User: The target is VPS37 C-terminal domain-containing protein.

Target sequence: MTSSSQQEPHNHQNTQQRIDDQLSREFPEIGAMSKEDLQDLLNDPEFFHAMLIRQPEVKRVVEDHQAAINRNQALAERNLSLRPKLEELRDQVTASFNQTQQTISQFNDLLKQQADLYQPYGESASRSRLLTALHESDKSTESLANQFVVQGLLEEDQFIKEFREERTKYHKRAWVANRWSEGNFRWN

Starting minibinder sequence: SDDNIEFAIDKIRTIISSAEEALEALGDDDEELVAAVEQAEADLEILEGLDVDDDDYYPALDTALSSALTVLIVRIIYIIIKNDDDND

In silico complex, binder last:
């Protein structure tokens, strides 16, 4: 708090000497230079620039600017690194789809094998179980939605995960049931 | 940071103000100092009209810092010349 020294004397000679002393304290490197060296600074852009970047005020700003450039470069590199991860996820989805097709093929082979062994009972029992599983999956997703929306019993992330898992089961089963009703499966 | 930029701009303003006070106190016969101060004021005005996000901001800051350093150098040369004349 500097309340007692708000006004200085109006002495022009003391004001100029105080300003000159302030320059020598704030910029001692420049203040100690000879006239010839100062003239060389004005006439040599490389020397001038070297002196400029040595000043603490300039050095701090240059360092801050370089740090910002480095951060932007790191963000760009991180963004570029996401492309292989997205491609890997796409490959995983493709692999999962292919595995599902193989599982369906194996299921069809087992149904045929079962039908050959248990011909009077095989087709009806398998249809009944598939339709029951579709109904149970629908009830599960309704229960999850009610727990999240109405009762508030699930965290959002948990709800999304569990709902997605049940709808995946439902669509797999519904796809099998639709091909079944179109006559694409053989029980015999 | 924004704090370091503000500190640098405050230094530019101080350099300009100190040189203007010197011109008033010593007379305005030094045409080089007057021109240097006018250039630094113009460069500072351009910088203060730009946003930090502008592509021209850091070039304008470099220009304003360079102009302010020129004011310092010209002023110190003037002081040295004046001291030499007083010793004769």
């Amino acid at each position: 708090m500097t309340s007692s020294s708000q006004q200085e004397p109006h002495n022009h000679q003391n004001t100029q000497q105080r300003i000159d002393d302030q320059l020598s304290r704030e910029f001692p490197e420049i203040g100690a230079m000879s006239k010839e060296d100062l003239q060389d600074l004005l006439n040599d852009p490389e020397f001038f620039h070297a002196m400029l970047i040595r000043q603490p005020e300039v050095k701090r700003v240059v360092e801050d600017h370089q740090a910002a450039i480095n951060r932007n470069q790191a963000l760009a590199e991180r963004n570029l690194s996401l492309r292989p991860k997205l491609e890997e996820l796409r490959d995983q989805v493709t692999a999962s789809f292919n595995q599902t097709q193989q599982t369906i093929s194996q299921f069809n082979d087992l149904l045929k094998q079962q039908a050959d062994l248990y011909q009077p009972y095989g087709e009806s029992a398998s249809r009944s179980r598939l339709l029951t599983a579709l109904h149970e999956s629908d009830k599960s997703t309704e229960s999850l939605a009610n727990q999240f929306v109405v009762q508030g019993l699930l965290e959002e992330d948990q709800f999304i995960k569990e709902f997605r898992e049940e709808r995946t089961k439902y669509h797999k089963r519904a796809w099998v049931a639709n091909r079944w009703s179109e006559g694409n499966f053989r029980w015999n | 940071s924004d704090d370091n930029i503000e500190f640098a701009i405050d230094k530019i303003r101080t350099i300009i103000s100190s040189a203007e006070e010197a011109l008033e106190a010593l007379g305005d016969d030094d045409e080089e100092l007057v021109a240097a101060v006018e250039q630094a004021e113009a460069d500072l005005e351009i910088l203060e009209g730009l946003d930090v996000d502008d592509d021209d901001y850091y070039p304008a800051l470099d220009t304003a810092l360079s102009s302010a350093l020129t004011v310092l150098i010209v002023r110190i040369i003037y002081i040295i010349i004046k001291n030499d004349d007083d010793n004769d």

Model: All the structures and binding effects described here are computed predictions, not laboratory measurements.

User: Taking the starting binder as the reference, is K11F good or bad for binding?

Model: Bad, by the prediction. K11, in the binder's first helix, lies against the target's E57 and forms a salt bridge with it. With phenylalanine there, the binder has no reliable placement. The likely cost is that a neutral ring cannot pair with the acid as lysine does. K11 stays.

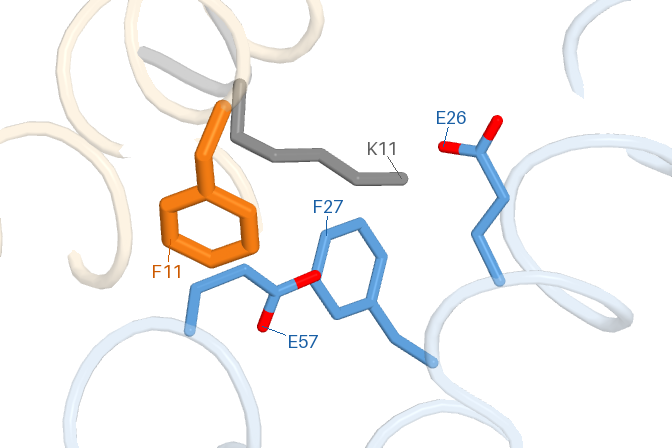
K11F overlaid on the earlier design's pose, with the old side chain gray, the new one orange and target residues E26, F27 and E57 blue. Here and below, any dashes link polar atoms that lie close in one sampled model; a bond that most other predictions lack is treated as absent in the text.

User: Should the S1D variant be considered a downgrade from the reference?

Model: Yes, a predicted downgrade. S1, in the loop at the binder's N-terminus, makes a backbone hydrogen bond to the target's D64. The variant's position on the target is uncertain, so repulsion between the new aspartate and D64 is only an inference. The reference keeps S1.

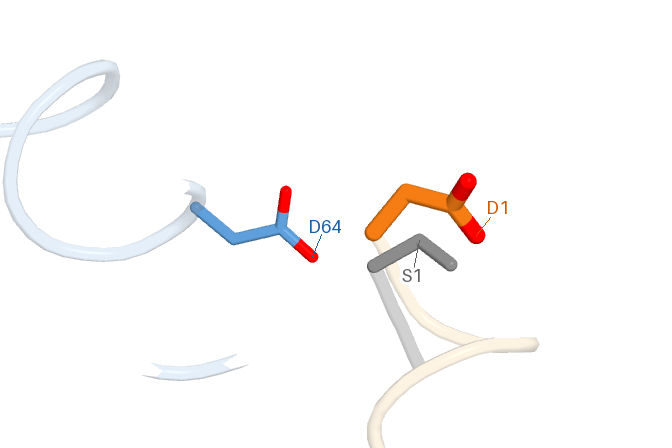
S1D, shown with the target's D64.

User: What is the expected binding outcome of I81D relative to the reference?

Model: Likely much improved. I81, in the binder's third helix, rests against the target's K35, and aspartate turns that contact into a salt bridge. Two contacts disappear, binder E21 with target I19 and binder I77 with target Q39, but matching the lysine's charge appears to outweigh them. This variant becomes the reference.

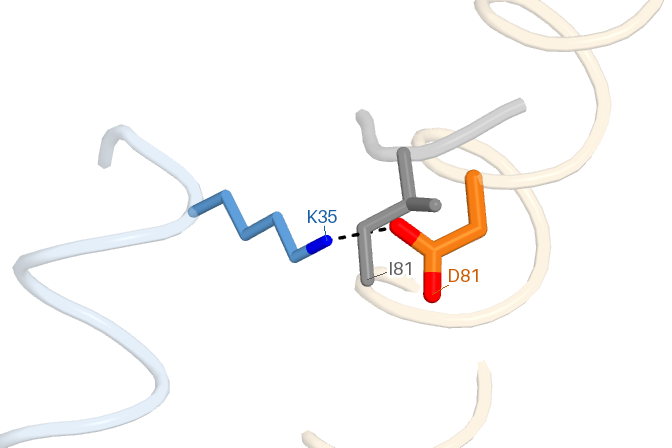
I81D, shown with the target's K35.

User: If the K11M variant were made, would it lose grip on the target?

Model: Yes, its modelled grip would loosen greatly. Methionine still touches the target's E57 and also lies against its F27, while binder S1 gains packing with target D64. The salt bridge to E57 is gone, however. Since both phenylalanine and methionine fall short, the position seems to need lysine's charge more than a nonpolar surface. K11 is retained.

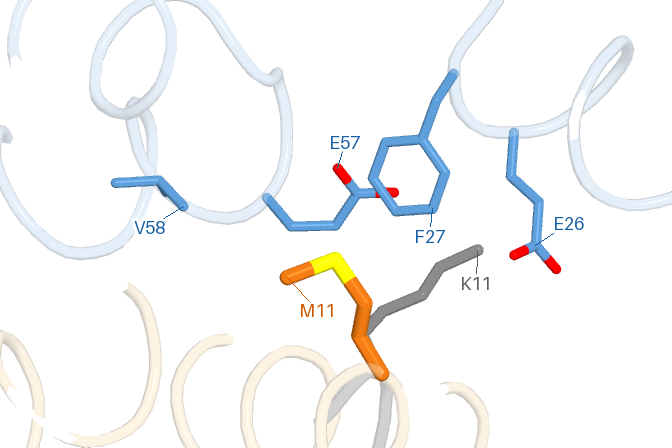
K11M among target residues E26, F27, E57 and V58.

User: Good or bad for binding: D81L?

Model: Very bad, according to the prediction. Leucine cannot make the salt bridge that binder D81 forms with target K35, and no dependable bound arrangement emerges. Isoleucine and leucine both do far worse than aspartate here, which points to the negative charge as the useful feature. D81 remains.

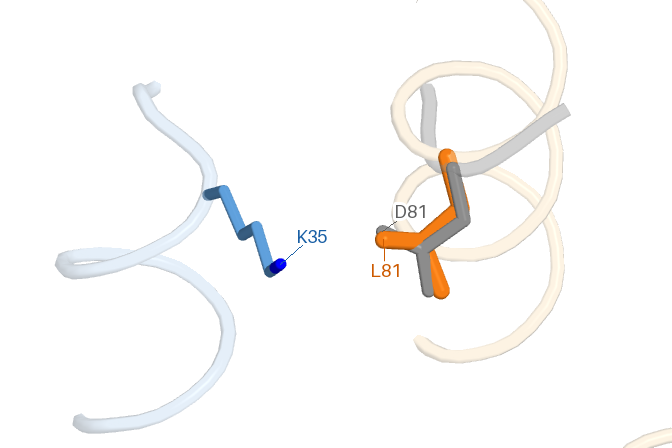
D81L, shown with the target's K35.

User: Would S66L count as a downgrade from the reference?

Model: Yes, a large downgrade is predicted. S66, in the binder's third helix, sits against the target's F48. Leucine might seem a natural partner for an aromatic ring, yet the variant cannot be placed with confidence. There may be room for only a small side chain, and the reference keeps serine.

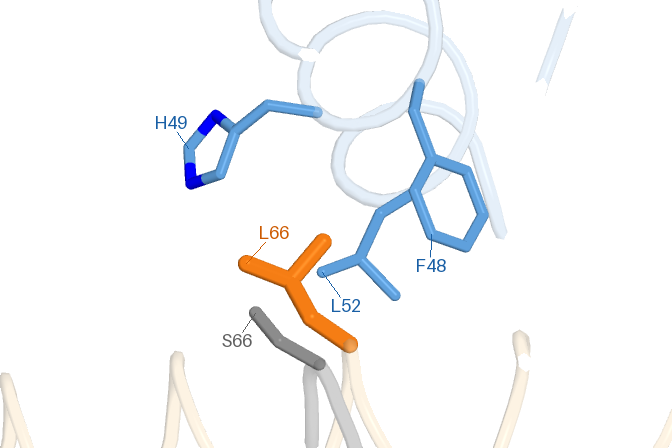
S66L with target residues F48, H49 and L52.

User: Report the expected binding outcome of D85E relative to the reference.

Model: Likely comparable. Position 85 is near the end of the binder's third helix, where neither aspartate nor glutamate makes a lasting contact with the target. Lengthening the side chain while keeping its charge apparently matters little there. The change is not carried forward.

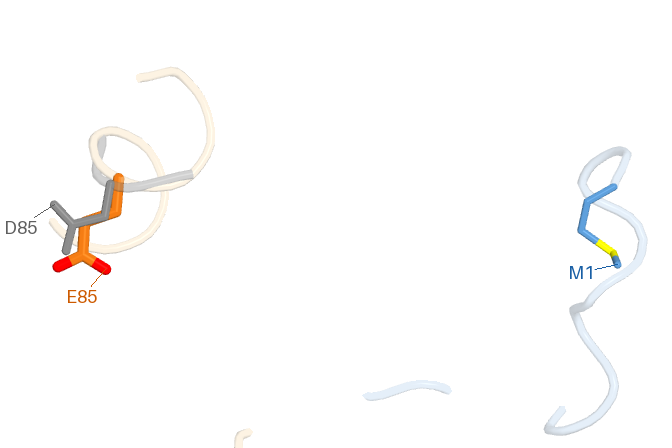
D85E, shown with the target's M1.

User: Would the binder lose grip on the target with F7D?

Model: No, its grip is predicted to tighten. F7, in the binder's first helix, lies against the target's E57, whereas aspartate only grazes E57 and the nearby R60. A small polar group may suit this charged patch better than a ring does, but no new salt bridge appears and the contacts do not fully explain the gain. F7D joins I81D in the reference.

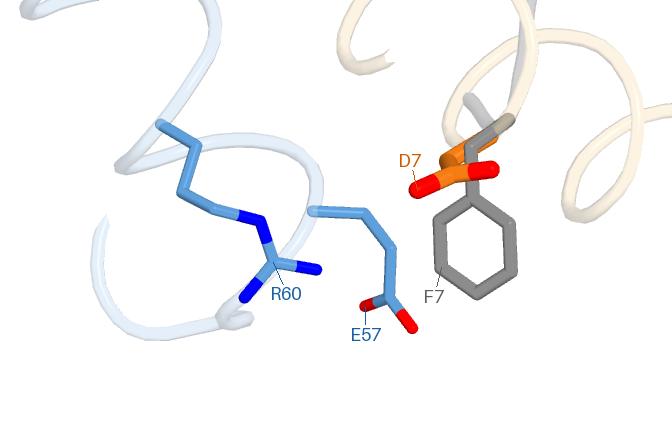
F7D with the target's E57 and R60.

User: Is L65I good or bad for binding?

Model: Very bad, as modelled. Both side chains reach from the binder's third helix to the target's V58, but contacts shift farther along that helix. Binder V74 and I77 pick up target L42 and Q39, respectively, while binder R75 and I76 lose target L23 and I30. Isoleucine branches closer to the backbone than leucine, which may alter how the helix is seated. L65 stays.

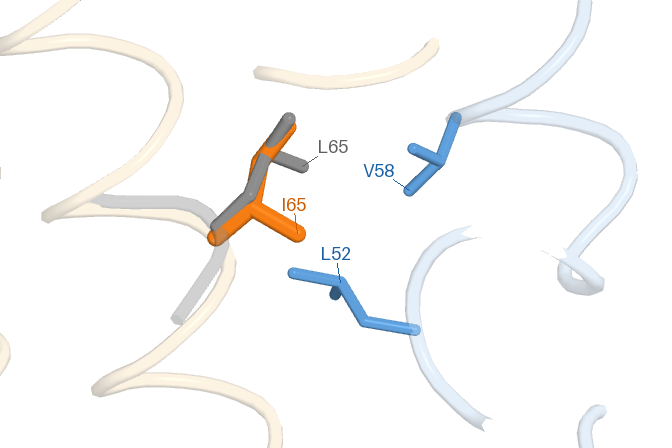
L65I with the target's L52 and V58.

User: Should I regard I73W as a downgrade from the reference?

Model: Yes, a severe one in the prediction. I73, in the binder's third helix, nestles among the target's L38, L41, L42 and F48. Tryptophan leaves the binder without a convincing fit, probably because its double ring is too bulky for that hydrophobic pocket. The reference keeps I73.

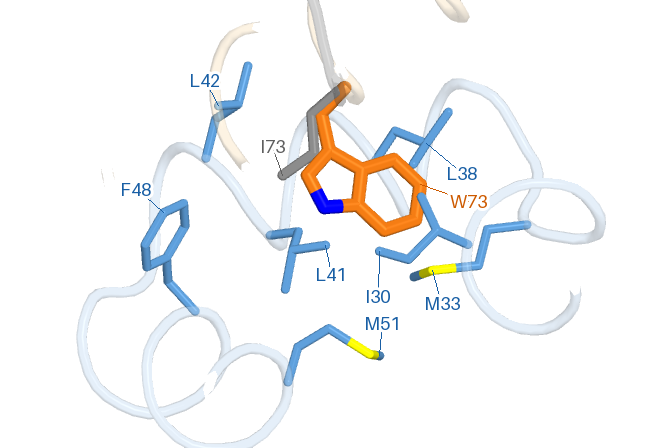
I73W overlaid on the earlier design's pose, with target residues including L38, L41, L42 and F48.

User: How is S18T expected to bind relative to the reference?

Model: Likely about as well. S18, in the binder's first helix, only brushes the target's I19. Threonine adds a methyl group and makes fuller contact with that residue, but the extra nonpolar surface seems too small to matter. The reference is unchanged.

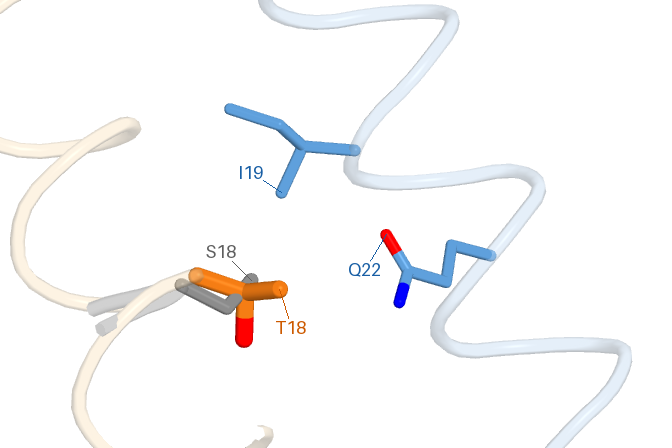
S18T with the target's I19 and Q22.

User: If D62E were made, would its hold on the target weaken?

Model: No, its predicted hold stays about the same. D62, in the binder's third helix, skims the target's L52, and glutamate skims its H49 instead. Binder Y58 and L61 both gain contact with target V61, without a clear benefit. Neither acid seems to find a firm partner, and the change is not kept.

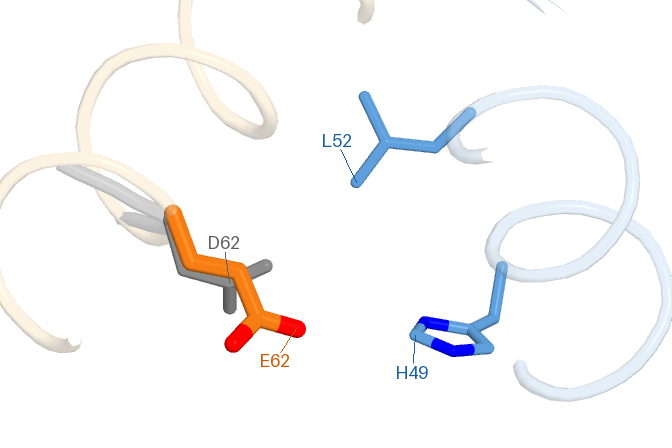
D62E with the target's H49 and L52.

User: Good or bad for binding: I79F?

Model: Neither, in the prediction. I79, in the binder's third helix, rests on the target's D20, and phenylalanine keeps that contact while also reaching the target's Q16. Both partners are polar, so a larger hydrophobic group may have little to gain from them. I79 remains.

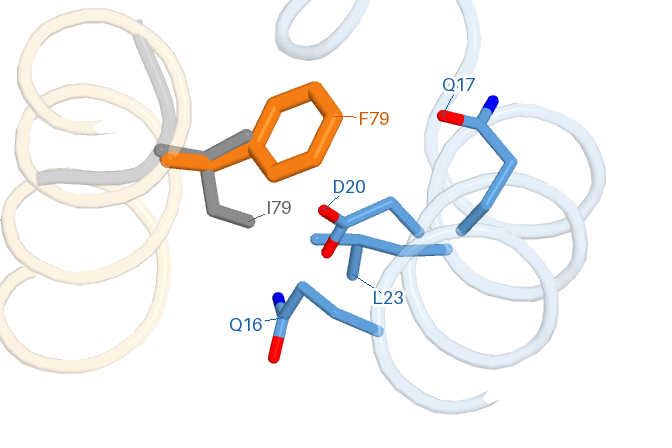
I79F among target residues Q16, Q17, D20 and L23.

User: Is the L65K variant a downgrade from the reference?

Model: Yes, it is computed to be a steep downgrade. Binder L65 makes a hydrophobic contact with target V58, and with lysine the complex has no well-defined arrangement. Burying a charge there is probably costly. Together with L65I, this suggests that the site selects for both nonpolar character and shape, so leucine stays.

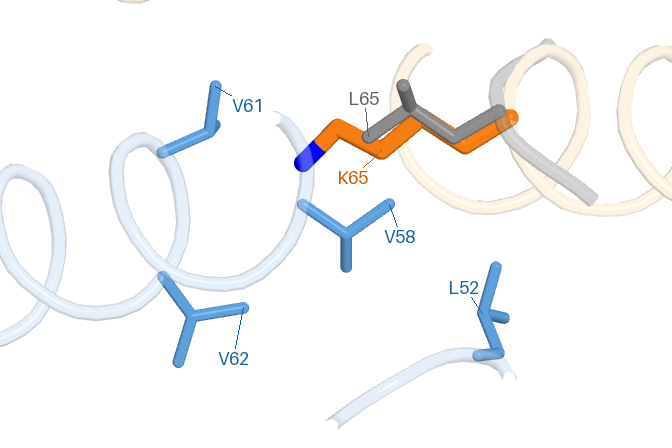
L65K among target residues L52, V58, V61 and V62.

User: Report the expected outcome of S18L relative to the reference.

Model: Likely improved. Where serine hardly reaches the target's I19, leucine settles against its Q22 and L23. Nearby, binder K11 gains a hydrogen bond to the backbone of target E26, and binder T14 and I15 also come to rest on E26, although binder I76 loses target I30. Leucine seems to span a gap that serine and threonine cannot, helping the first helix engage. S18L enters the reference alongside F7D and I81D.

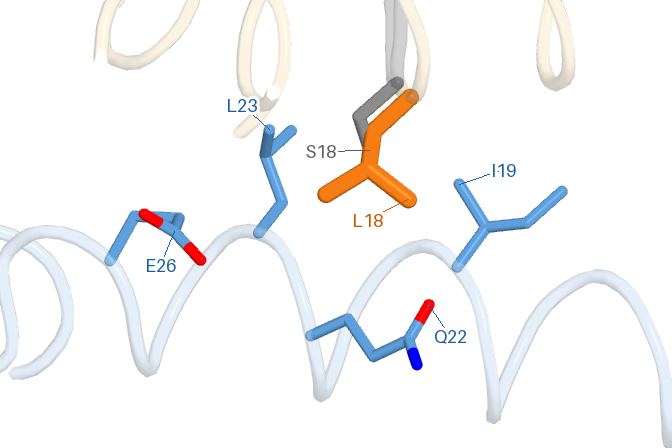
S18L among target residues I19, Q22, L23 and E26.

User: Would the D62L variant lose grip on the target?

Model: No, its modelled grip is essentially unchanged. Aspartate makes glancing contact with the target's H49 and L52, and leucine does likewise with its L52, V58 and V62. Binder K11, Y58 and L61 gain packing with target E26, V62 and V61, respectively, while binder I5 and L65 lose target V61 and L52. These shifts may cancel out and, as with glutamate, the position looks peripheral. D62 stays.

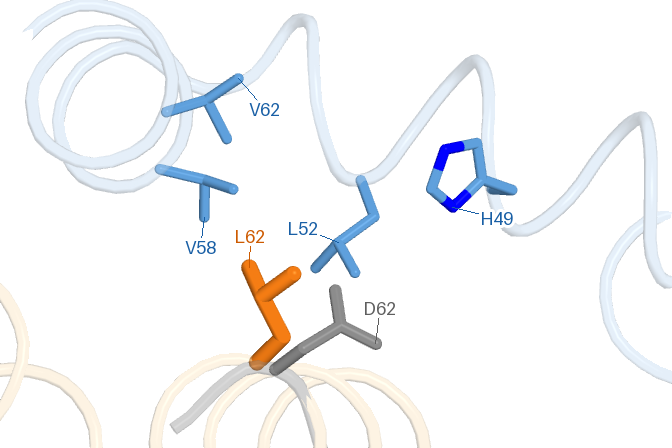
D62L among target residues H49, L52, V58 and V62.

User: Is N4E good or bad for binding?

Model: Bad, as predicted. N4, in the binder's first helix, leans on the target's R60 and hydrogen bonds to its D64. Glutamate keeps the R60 contact but replaces the hydrogen bond with a negative charge close to D64, which probably repels it. Binder L65 also loses contact with target L52. The reference keeps N4.

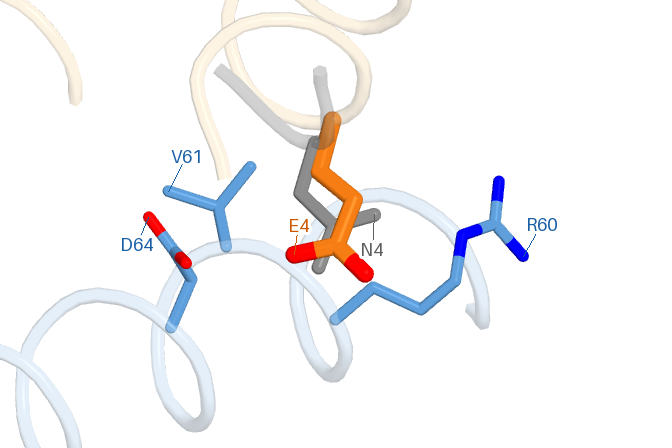
N4E with target residues R60, V61 and D64.

User: Which design ranks best overall?

Model: The one carrying F7D, S18L and I81D. It is predicted to bind far better than the starting design, and its interface is modelled with confidence.

Its sequence: SDDNIEDAIDKIRTIISLAEEALEALGDDDEELVAAVEQAEADLEILEGLDVDDDDYYPALDTALSSALTVLIVRIIYIIDKNDDDND

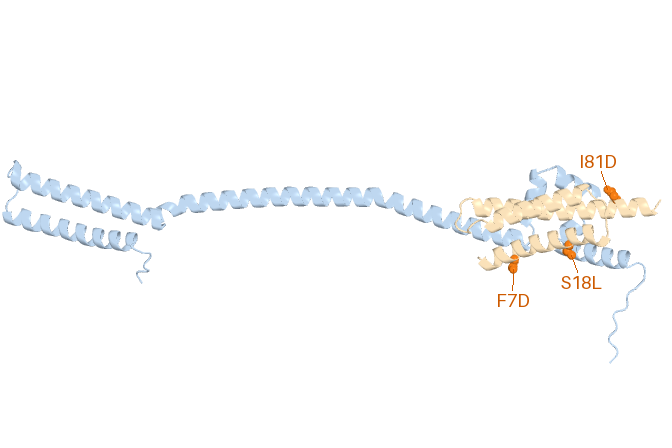
The whole final complex, with the target pale blue, the binder pale orange and the side chains that differ from the start as orange spheres.

User: What does this target want from a binder?

Model: The predictions favor a closely fitted hydrophobic core bordered by matched polar groups. On the binder's third helix, L65, L69, L72, I73, I76 and I77 cover a target surface that includes F27, L38, L42, F48, L52 and V58. Among the residues compared, the preference is for leucine at 65, a small serine at 66 and isoleucine at 73. On the first helix, I15 and a leucine at 18 extend the packing around target L23.

Around that core, the predictions favor lysine at binder position 11, paired with target E26 and E57, and aspartate at 81, paired with target K35. Binder R75 and E21 add salt bridges to target D20 and R18, though no variant probes them. Uncharged side chains suit binder positions 1 and 4, where the backbone of S1 and the residue N4 hydrogen bond to target D64, and aspartate is preferred to phenylalanine at 7.

The changes to avoid are nonpolar replacements at binder positions 11 and 81, acids facing target D64, extra bulk at 66 or 73, and a charge or altered branching at 65. The substitutions at binder positions 62, 79 and 85 leave predicted binding about the same, even where they add contacts.